# Antibody Fv substitutions against BolA

The target is the BolA protein from Pseudomonadota.

Target sequence: MNKHLDTKNKIEQILLTWGATKVTVTDNSHLHVGHEGAKSGGGHFAVWVQSPEFNGLSRIKSHRLVYQQLNQLFTSGAIHALEVDATS

Starting Fv, with heavy (HC) and light (LC) chains each numbered sequentially: VH: QVQLVQSGAEVKKPGASVKVSCKASGYTFTNSLVNWMRQAPGQGLEWMGWILPDDGEITYADKFQGRVTFTLDTSISTAYMELSRLRSDDTAVYYCARANLKIFSPDNIKWGQGTLVTVSS VL: DVVMTQSPLSLPVTLGQPASISCRSSQSLQEGNGLTFLHWYLQKPGQSPQLLIYLVSLLGWGVPDRFSGSGSGTDFTLKISRVEAEDVGVYYCMQDLDGRYTFGQGTKLEIK

A model of the two together, with the target as the first chain:
């Protein structure tokens, strides 16, 4: 299985399990080939996520809440870069 | 290539105000925080606050609350920091820096070249 | 606000030798069981600061792997396995927990 496809599916699963109402994950790793792919093998992802958990949170806190859910994927190196669009 | 180009050095008298500009290029201006920092001669870095160009959300560091104002001109991708009621201990190099809210990666943190503001009588 | 304390403040090092810089925060920089918002910057003479390490241990773009970061909670360390002449400058730890930044006092690294 493609390593980045597995990571993409994990991102979706983690966020939906956490309580997101809608999640869209895009693998943008091929747009960054030649950067960090030679060293880490981690992917570049974009996430659009909708959740009532963002109600009343600033943009910074909303984005950090998403990052927090994906902590293990960052520390394992599965995610090298993450773009987040968080809406309530 | 992300670039932040700041306005030139300024000399001010105590009690005046200064407005430093920070023109951004190489990224979508509305996707990133613009941070403001300063560094007095021979001293460390001090955070002044940030503004998010997307919706104009601002946070000021407590020390500067009431004296600093952040504004934007999104049509030219430029952020401004104005510091009022200047004192001699406001003499410092002032920096803007981009921190991308939407991309958490090492490529998303970039500092401007700095603007020296000298406050002297 | 979170207070960041670095030691040493002055670090003379022989070329080719290792160097180590400590940073301590007044409160945990870990958000729950999530990420730890601790970063390191290098300000070379006459330049603006540049990112060296982010999220405790992740190298910034183009940063050589002789740099490493470690730590957790309130105690963090930057290491250089072999100091080179281009490493001269002032090193800052910085936290951005809750989006409010504070810097350590800086550690000036010099070749002796």
């Amino acid at each position: 299985m493609n390593k980045h496809l597995d990571t993409k599916n994990k991102i979706e699963q983690i966020l939906l399990t956490w309580g997101a109402t809608k999640v869209t994950v895009t693998d943008n790793s091929h747009l960054h080939v030649g950067h960090e792919g030679a060293k880490s093998g981690g992917g570049h992802f974009a996430v659009w996520v909708q959740s009532p958990e963002f109600n009343g949170l600033s943009r910074i806190k909303s984005h950090r809440l998403v990052y927090q859910q994906l902590n293990q994927l960052f520390t394992s190196g599965a995610i090298h870069a993450l773009e987040v669009d968080a809406t309530s | 290539q992300v670039q932040l180009v700041q306005s030139g050095a300024e000399v001010k008298k105590p009690g005046a105000s200064v407005k430093v500009s920070c023109k951004a290029s190489g990224y979508t201006f509305t996707n990133s925080l613009v941070n403001w920092m300063r560094q007095a001669p021979g001293q460390g870095l001090e955070w002044m606050g940030w503004i998010l160009p997307d919706d104009g959300e601002i946070t000021y560091a407590d020390k500067f609350q009431g004296r600093v104002t952040f504004t934007l001109d999104t049509s030219i991708s430029t952020a401004y920091m104005e510091l009022s009621r200047l004192r001699s201990d406001d003499t410092a190099v002032y920096y803007c820096a981009r921190a991308n809210l939407k991309i958490f990666s090492p490529d998303n943190i970039k500092w401007g070249q700095g603007t020296l503001v000298t406050v002297s009588s | 606000d979170v207070v960041m304390t670095q030691s040493p403040l002055s670090l003379p090092v022989t070329l080719g030798q290792p160097a180590s810089i400590s940073c301590r925060s007044s409160q945990s920089l870990q958000e729950g069981n999530g990420l730890t918002f601790l970063h390191w910057y290098l300000q070379k003479p006459g330049q603006s600061p540049q990112l060296l390490i982010y999220l405790v241990s992740l190298l910034g773009w183009g940063v050589p792997d002789r740099f490493s970061g470690s730590g957790s909670g309130t105690d963090f360390t930057l290491k250089i396995s072999r100091v080179e002449a281009e490493d001269v400058g002032v090193y800052y730890c910085m936290q951005d927990l809750d989006g409010r930044y504070t810097f350590g006092q800086g550690t000036k690294l010099e070749i002796k």

Every structure and outcome here reflects a computational prediction of the interface, not a laboratory measurement.

## HC L101->V + HC D107->E

In CDR-H3, HC L101 rests against target R59 and I60 and hydrogen-bonds to H63 through its backbone, while HC D107 grazes target H35. Predicted affinity is essentially unchanged, so the starting design remains the baseline. Valine loses I60 but adds a backbone bond to target Y67, and the longer glutamate reaches target H80. These changes may cancel out.

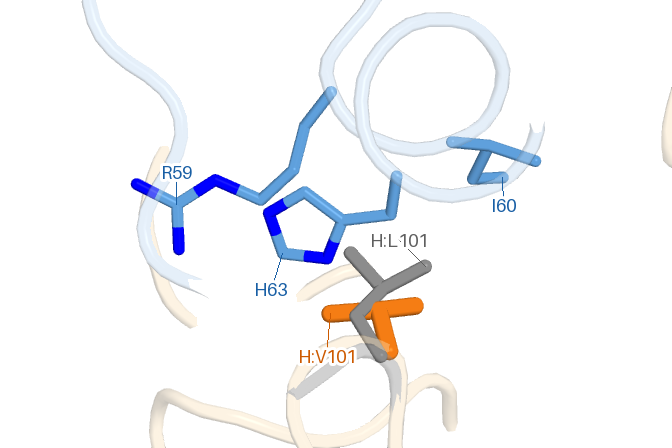
HC L101->V, with the old side chain in gray, the new in orange, and target R59, I60 and H63 in blue. Throughout, dashed lines are the polar contacts of just the one model drawn; the text counts only contacts that most of the models share.

## LC G34->L + LC L35->Y + LC G99->M

LC L35 in CDR-L1 lies against target Y67, N71 and F74, whereas both glycines make only marginal contact. The candidate is computed to be unfavorable and is dropped. It has no reliable docked structure, so crowding by the larger side chains is only a guess.

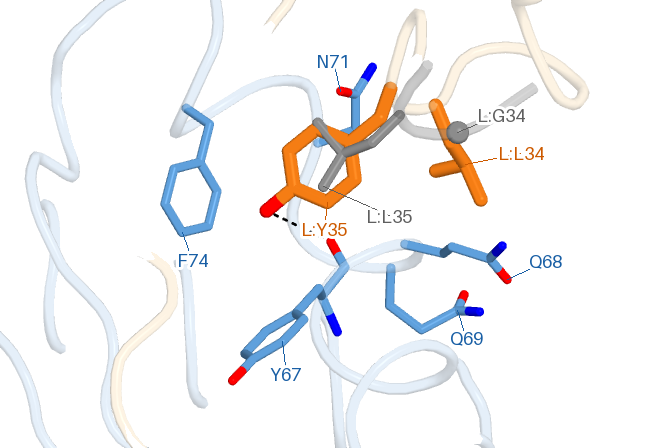
LC L35->Y + LC G34->L beside target Y67, Q68, N71 and F74.

## HC F104->L + LC L38->F

HC F104 contacts target Y67 and pairs with the backbone of target L82; LC L38 has no steady target contact. Predicted affinity increases, and this becomes the baseline. HC L104 keeps both interactions, adds a backbone hydrogen bond to Y67 and reaches target F74. Leucine may fit between these aromatic rings better, though LC F38 could contribute indirectly.

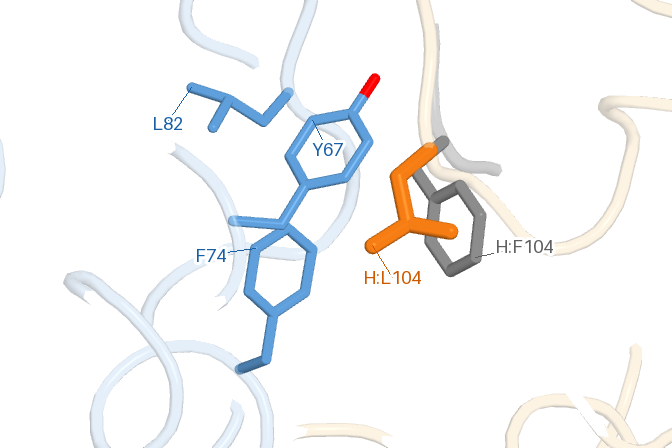
HC F104->L with target Y67, F74 and L82.

## LC E31->L + LC F37->Q

LC E31 brushes target Q68, and LC F37 leans on target R64. The pair is predicted to destabilize the complex strongly, leaving the baseline unchanged. No dependable pose emerges, but losing an aromatic face against arginine is a plausible cost.

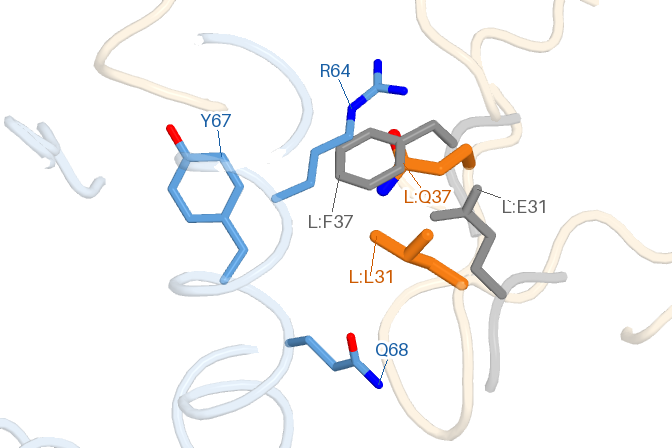
LC F37->Q + LC E31->L near target R64, Y67 and Q68.

## LC L35->H + LC F37->Y + LC G99->I

LC L35 covers target Y67, N71 and F74, LC F37 meets target R64, and LC G99 skims target I60 and R64. The predicted effect is negative, and nothing is kept. The binding geometry is uncertain, so contacts cannot identify the responsible substitution.

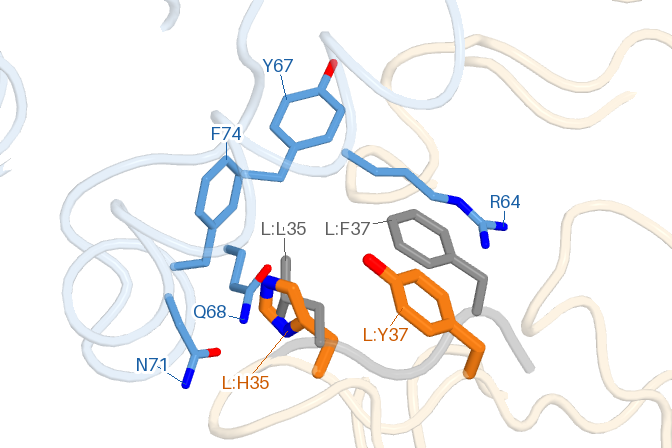
LC L35->H + LC F37->Y with target R64, Y67, N71 and F74.

## HC T30->K + HC S32->D + LC F37->W

Of these residues, only LC F37 steadily touches the target, at R64. The candidate is computed to be favorable, and all three substitutions enter the baseline. Tryptophan spans target R64 and Y67, and the LC L97 backbone gains a hydrogen bond to R64. The broader ring is a likely contributor, although the CDR-H1 substitutions, still without steady contacts, are not tested separately.

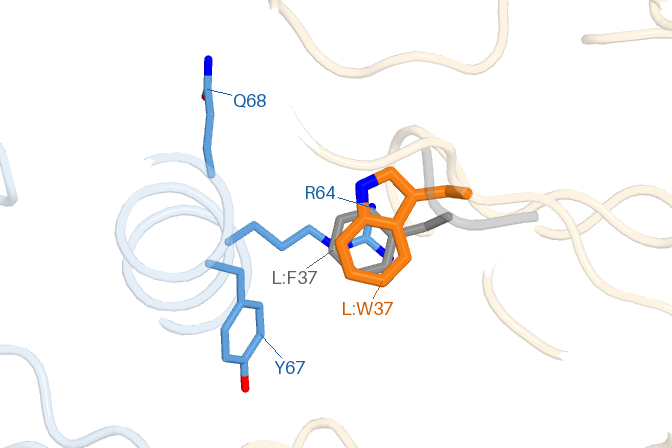
LC F37->W beside target R64, Y67 and Q68.

## HC I109->A + LC E31->K

HC I109 has no lasting target contact, and LC E31 lightly touches target R64 and Q68. The predicted effect is about neutral, so the baseline stands. Lysine settles against Q68 and CDR-H3 gains contacts, perhaps offset as HC W50 loses target I60 and LC W37 loses target Y67.

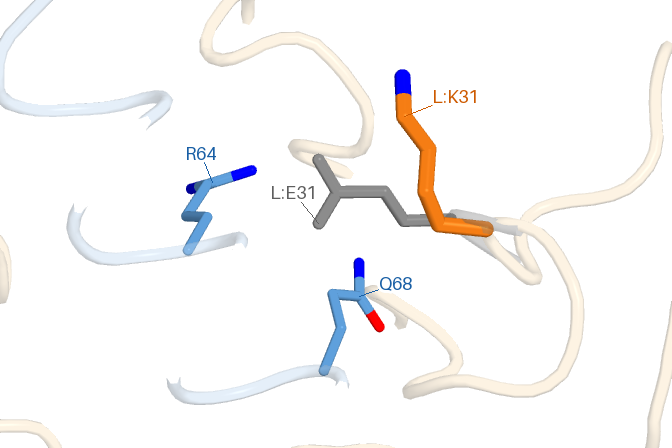
LC E31->K with target R64 and Q68.

## HC I103->F + LC L35->D

HC I103 lies on target E83, and LC L35 on target Y67 and N71. Predicted affinity decreases sharply, and the pair is discarded. The Fv cannot be placed reliably. Burying aspartate against an aromatic patch may be costly, as may fitting phenylalanine beside the target strand.

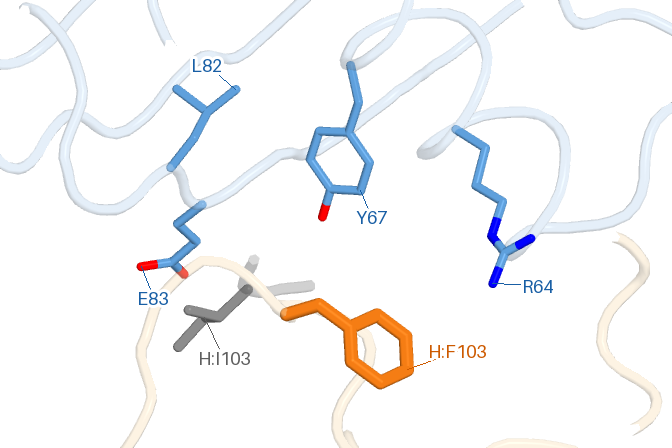
HC I103->F, overlaid on the baseline's pose, with target R64, Y67, L82 and E83.

## LC L35->I + LC Y54->K

LC L35 contacts target Y67 and N71, while framework residue LC Y54 just reaches target H80. The candidate is computed to be unfavorable and is set aside. Both new residues keep the same partners, though HC K102 loses its packing against target H63. The contacts offer little explanation.

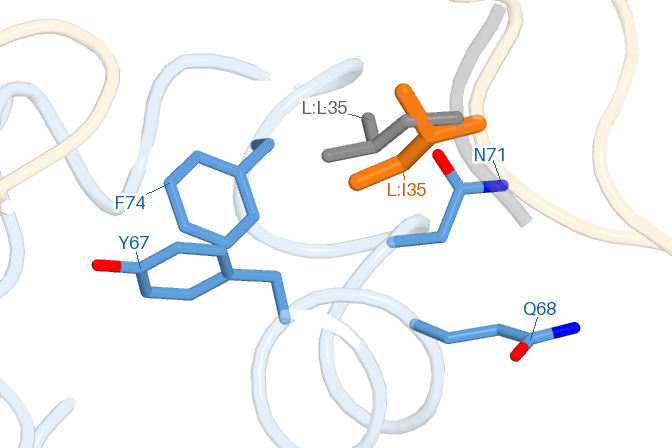
LC L35->I near target Y67, Q68, N71 and F74.

## HC L52->D + LC L97->Q

HC L52 in CDR-H2 has no steady contact in this baseline; LC L97 in CDR-L3 hydrogen-bonds to target R64 through its backbone. The pair is predicted to stabilize the complex and is carried forward. Aspartate forms a salt bridge with target R59, while glutamine preserves the backbone bond. Charge pairing is the likeliest reason, though CDR-H3 also gains hydrogen bonds to target Y67 and H80.

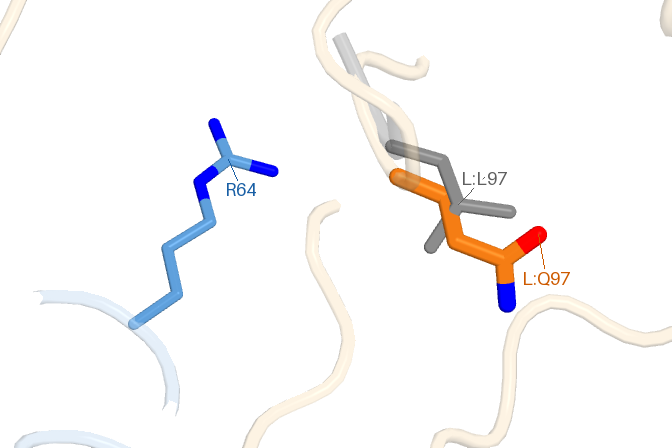
LC L97->Q beside target R64.

## HC P53->A + LC L58->R

HC P53 makes no persistent target contact, and LC L58 in CDR-L2 grazes target F74 and T75. The predicted effect is strongly negative, and the baseline stays. Local contacts are unchanged, but HC L101 loses interactions with target R59 and H63, and HC K102 with H63. Proline may help hold the neighboring loops in shape, or arginine may suit its surroundings poorly.

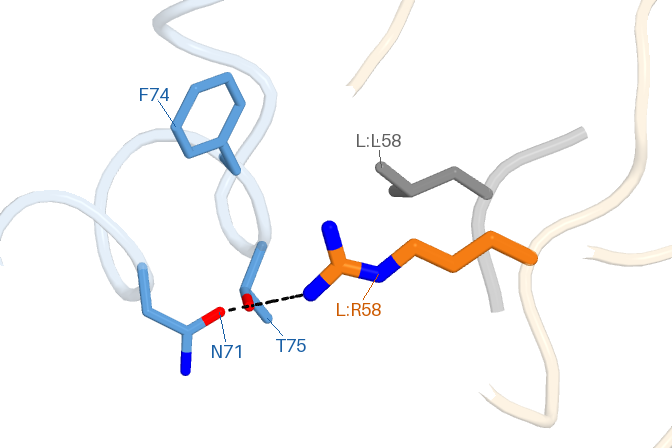
LC L58->R with target N71, F74 and T75.

## HC D107->Y + LC G34->R

HC D107 hydrogen-bonds to target H80, and LC G34 skims target Q68 and N71. Predicted affinity decreases, so neither substitution is kept. Tyrosine retains the bond and lies against target H35, G37, H44 and H80, while arginine meets Q68. These added contacts do not explain the decline, but both candidates replacing LC G34 fare worse, suggesting that the loop prefers glycine.

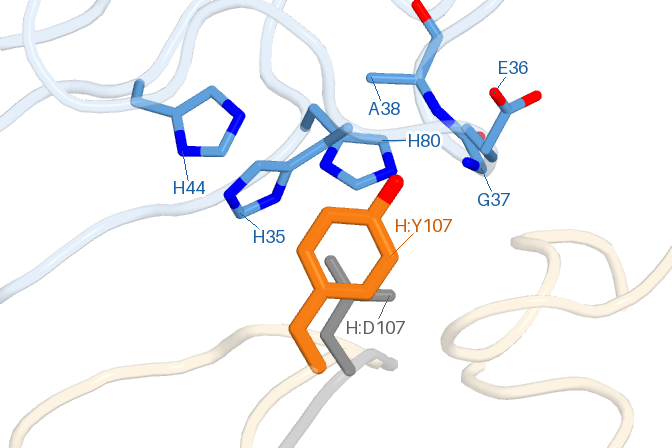
HC D107->Y among target H35, G37, H44 and H80.

## LC N33->Y + LC Q97->Y

LC N33 brushes target Q68 and N71, and the LC Q97 backbone bonds to target R64. The pair is computed to be highly unfavorable and is dropped. LC Y33 finds no steady partner, and LC Y97 loses the bond. Since leucine and glutamine both support that bond, the bulky rings may displace the loops.

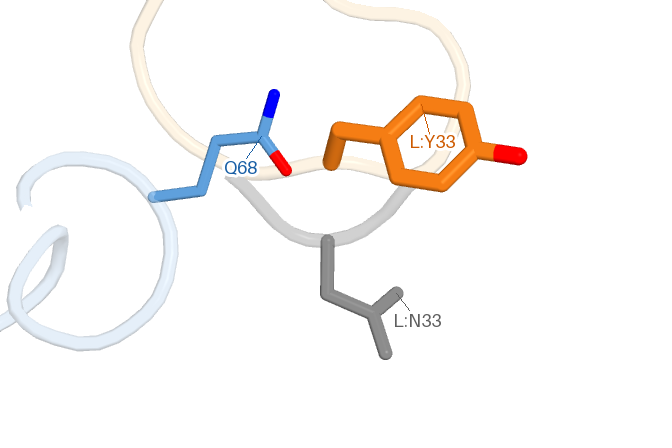
LC N33->Y near target Q68.

## HC I103->V + HC S105->F

These CDR-H3 residues sit along a target strand, against E83 and A81 respectively. The candidate is predicted to destabilize the complex markedly and is not retained. Both contacts persist, but HC L101 and HC K102 lose their backbone bonds to target Y67, and K102 no longer packs against E83. The altered side-chain sizes may shift the loop.

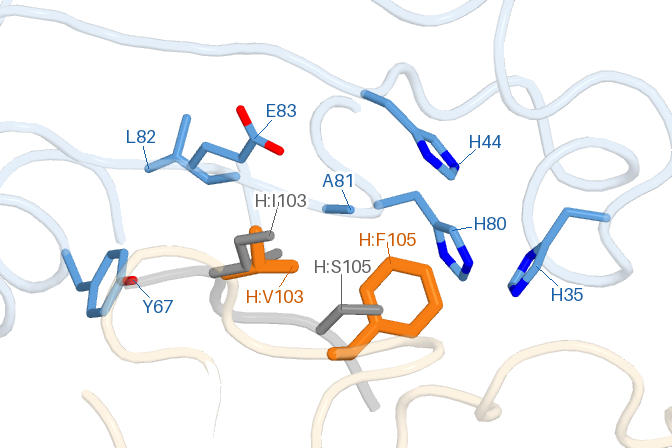
HC I103->V + HC S105->F with target Y67, H80, A81, L82 and E83.

## HC L33->I + HC K102->Y

HC L33 grazes target I60. HC K102 forms salt bridges with target E83 and D85, makes backbone bonds to Y67 and V84, and touches H63. Predicted affinity decreases, and the baseline holds. Tyrosine keeps only the H63 contact, while isoleucine brushes target R59. Losing lysine's charge pairing and backbone bonds probably accounts for much of the cost.

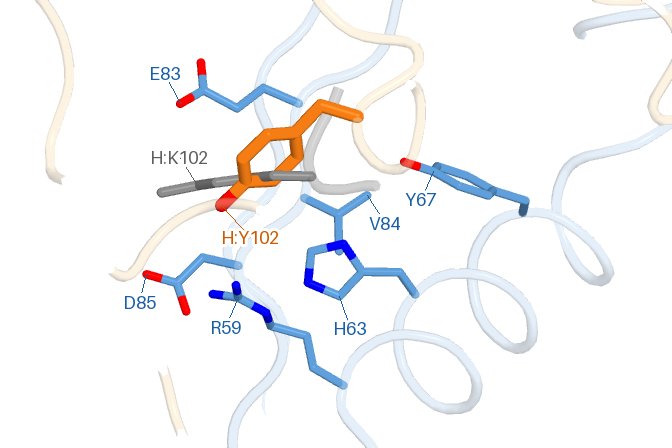
HC K102->Y beside target H63, Y67, E83, V84 and D85.

## HC N31->D + LC L35->M

HC N31 lightly touches target R59, and LC L35 rests on target Y67, N71 and F74. The predicted effect is positive, and both substitutions join the baseline. HC D31 bonds to R59 through its backbone, methionine trades F74 for packing against target Q68, and LC N33 gains a hydrogen bond to the Q68 backbone. Extra negative charge near R59 and a flexible hydrophobic side chain may both help, despite the lost salt bridge between HC K102 and target E83.

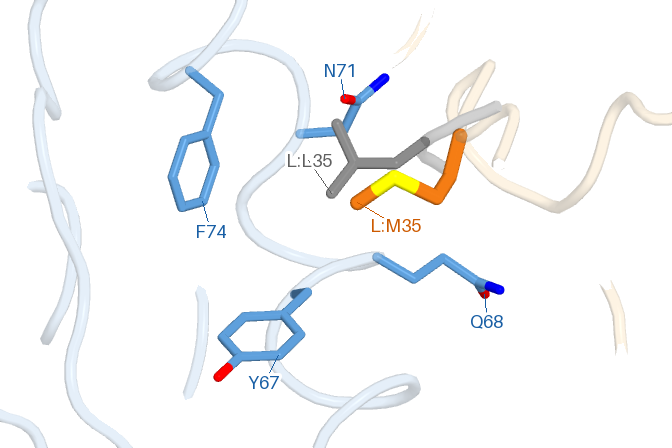
LC L35->M with target Y67, Q68, N71 and F74.

## The resulting Fv

The best design carries HC T30->K + N31->D + S32->D + L52->D + F104->L and LC L35->M + F37->W + L38->F + L97->Q. Its predicted affinity is far above that of the starting Fv, and its interface is modelled with confidence.

Final sequences: VH: QVQLVQSGAEVKKPGASVKVSCKASGYTFKDDLVNWMRQAPGQGLEWMGWIDPDDGEITYADKFQGRVTFTLDTSISTAYMELSRLRSDDTAVYYCARANLKILSPDNIKWGQGTLVTVSS VL: DVVMTQSPLSLPVTLGQPASISCRSSQSLQEGNGMTWFHWYLQKPGQSPQLLIYLVSLLGWGVPDRFSGSGSGTDFTLKISRVEAEDVGVYYCMQDQDGRYTFGQGTKLEIK

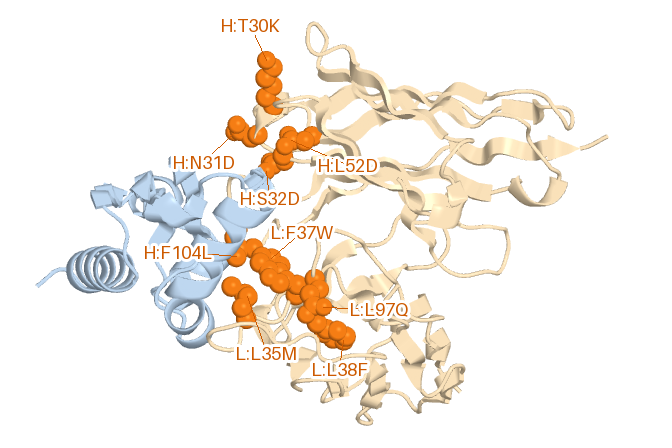
The whole final complex, with BolA in pale blue, the Fv in pale orange and side chains that differ from the start as orange spheres.

## What the predictions favor against BolA

Because substitutions come in groups, individual preferences are inferred. The predictions favor a CDR-H3 whose backbone pairs with target L82 and V84, with lysine at HC 102 facing target D85 and leucine at HC 104 against target Y67 and F74. Around target R59 they favor acidic residues: HC D52 and D54 form salt bridges, with HC D31 nearby.

Along the target helix from R64 to N71, they favor a broad aromatic at LC 37, leucine or methionine at LC 35, and a retained salt bridge from LC D96 to R64.

They argue against combinations that put aspartate, isoleucine or a ring at LC 35, remove the ring at LC 37, replace HC P53 or HC K102, or add bulk at LC 33, 34 and 99 or HC 105. Extra contacts alone do not ensure higher predicted affinity.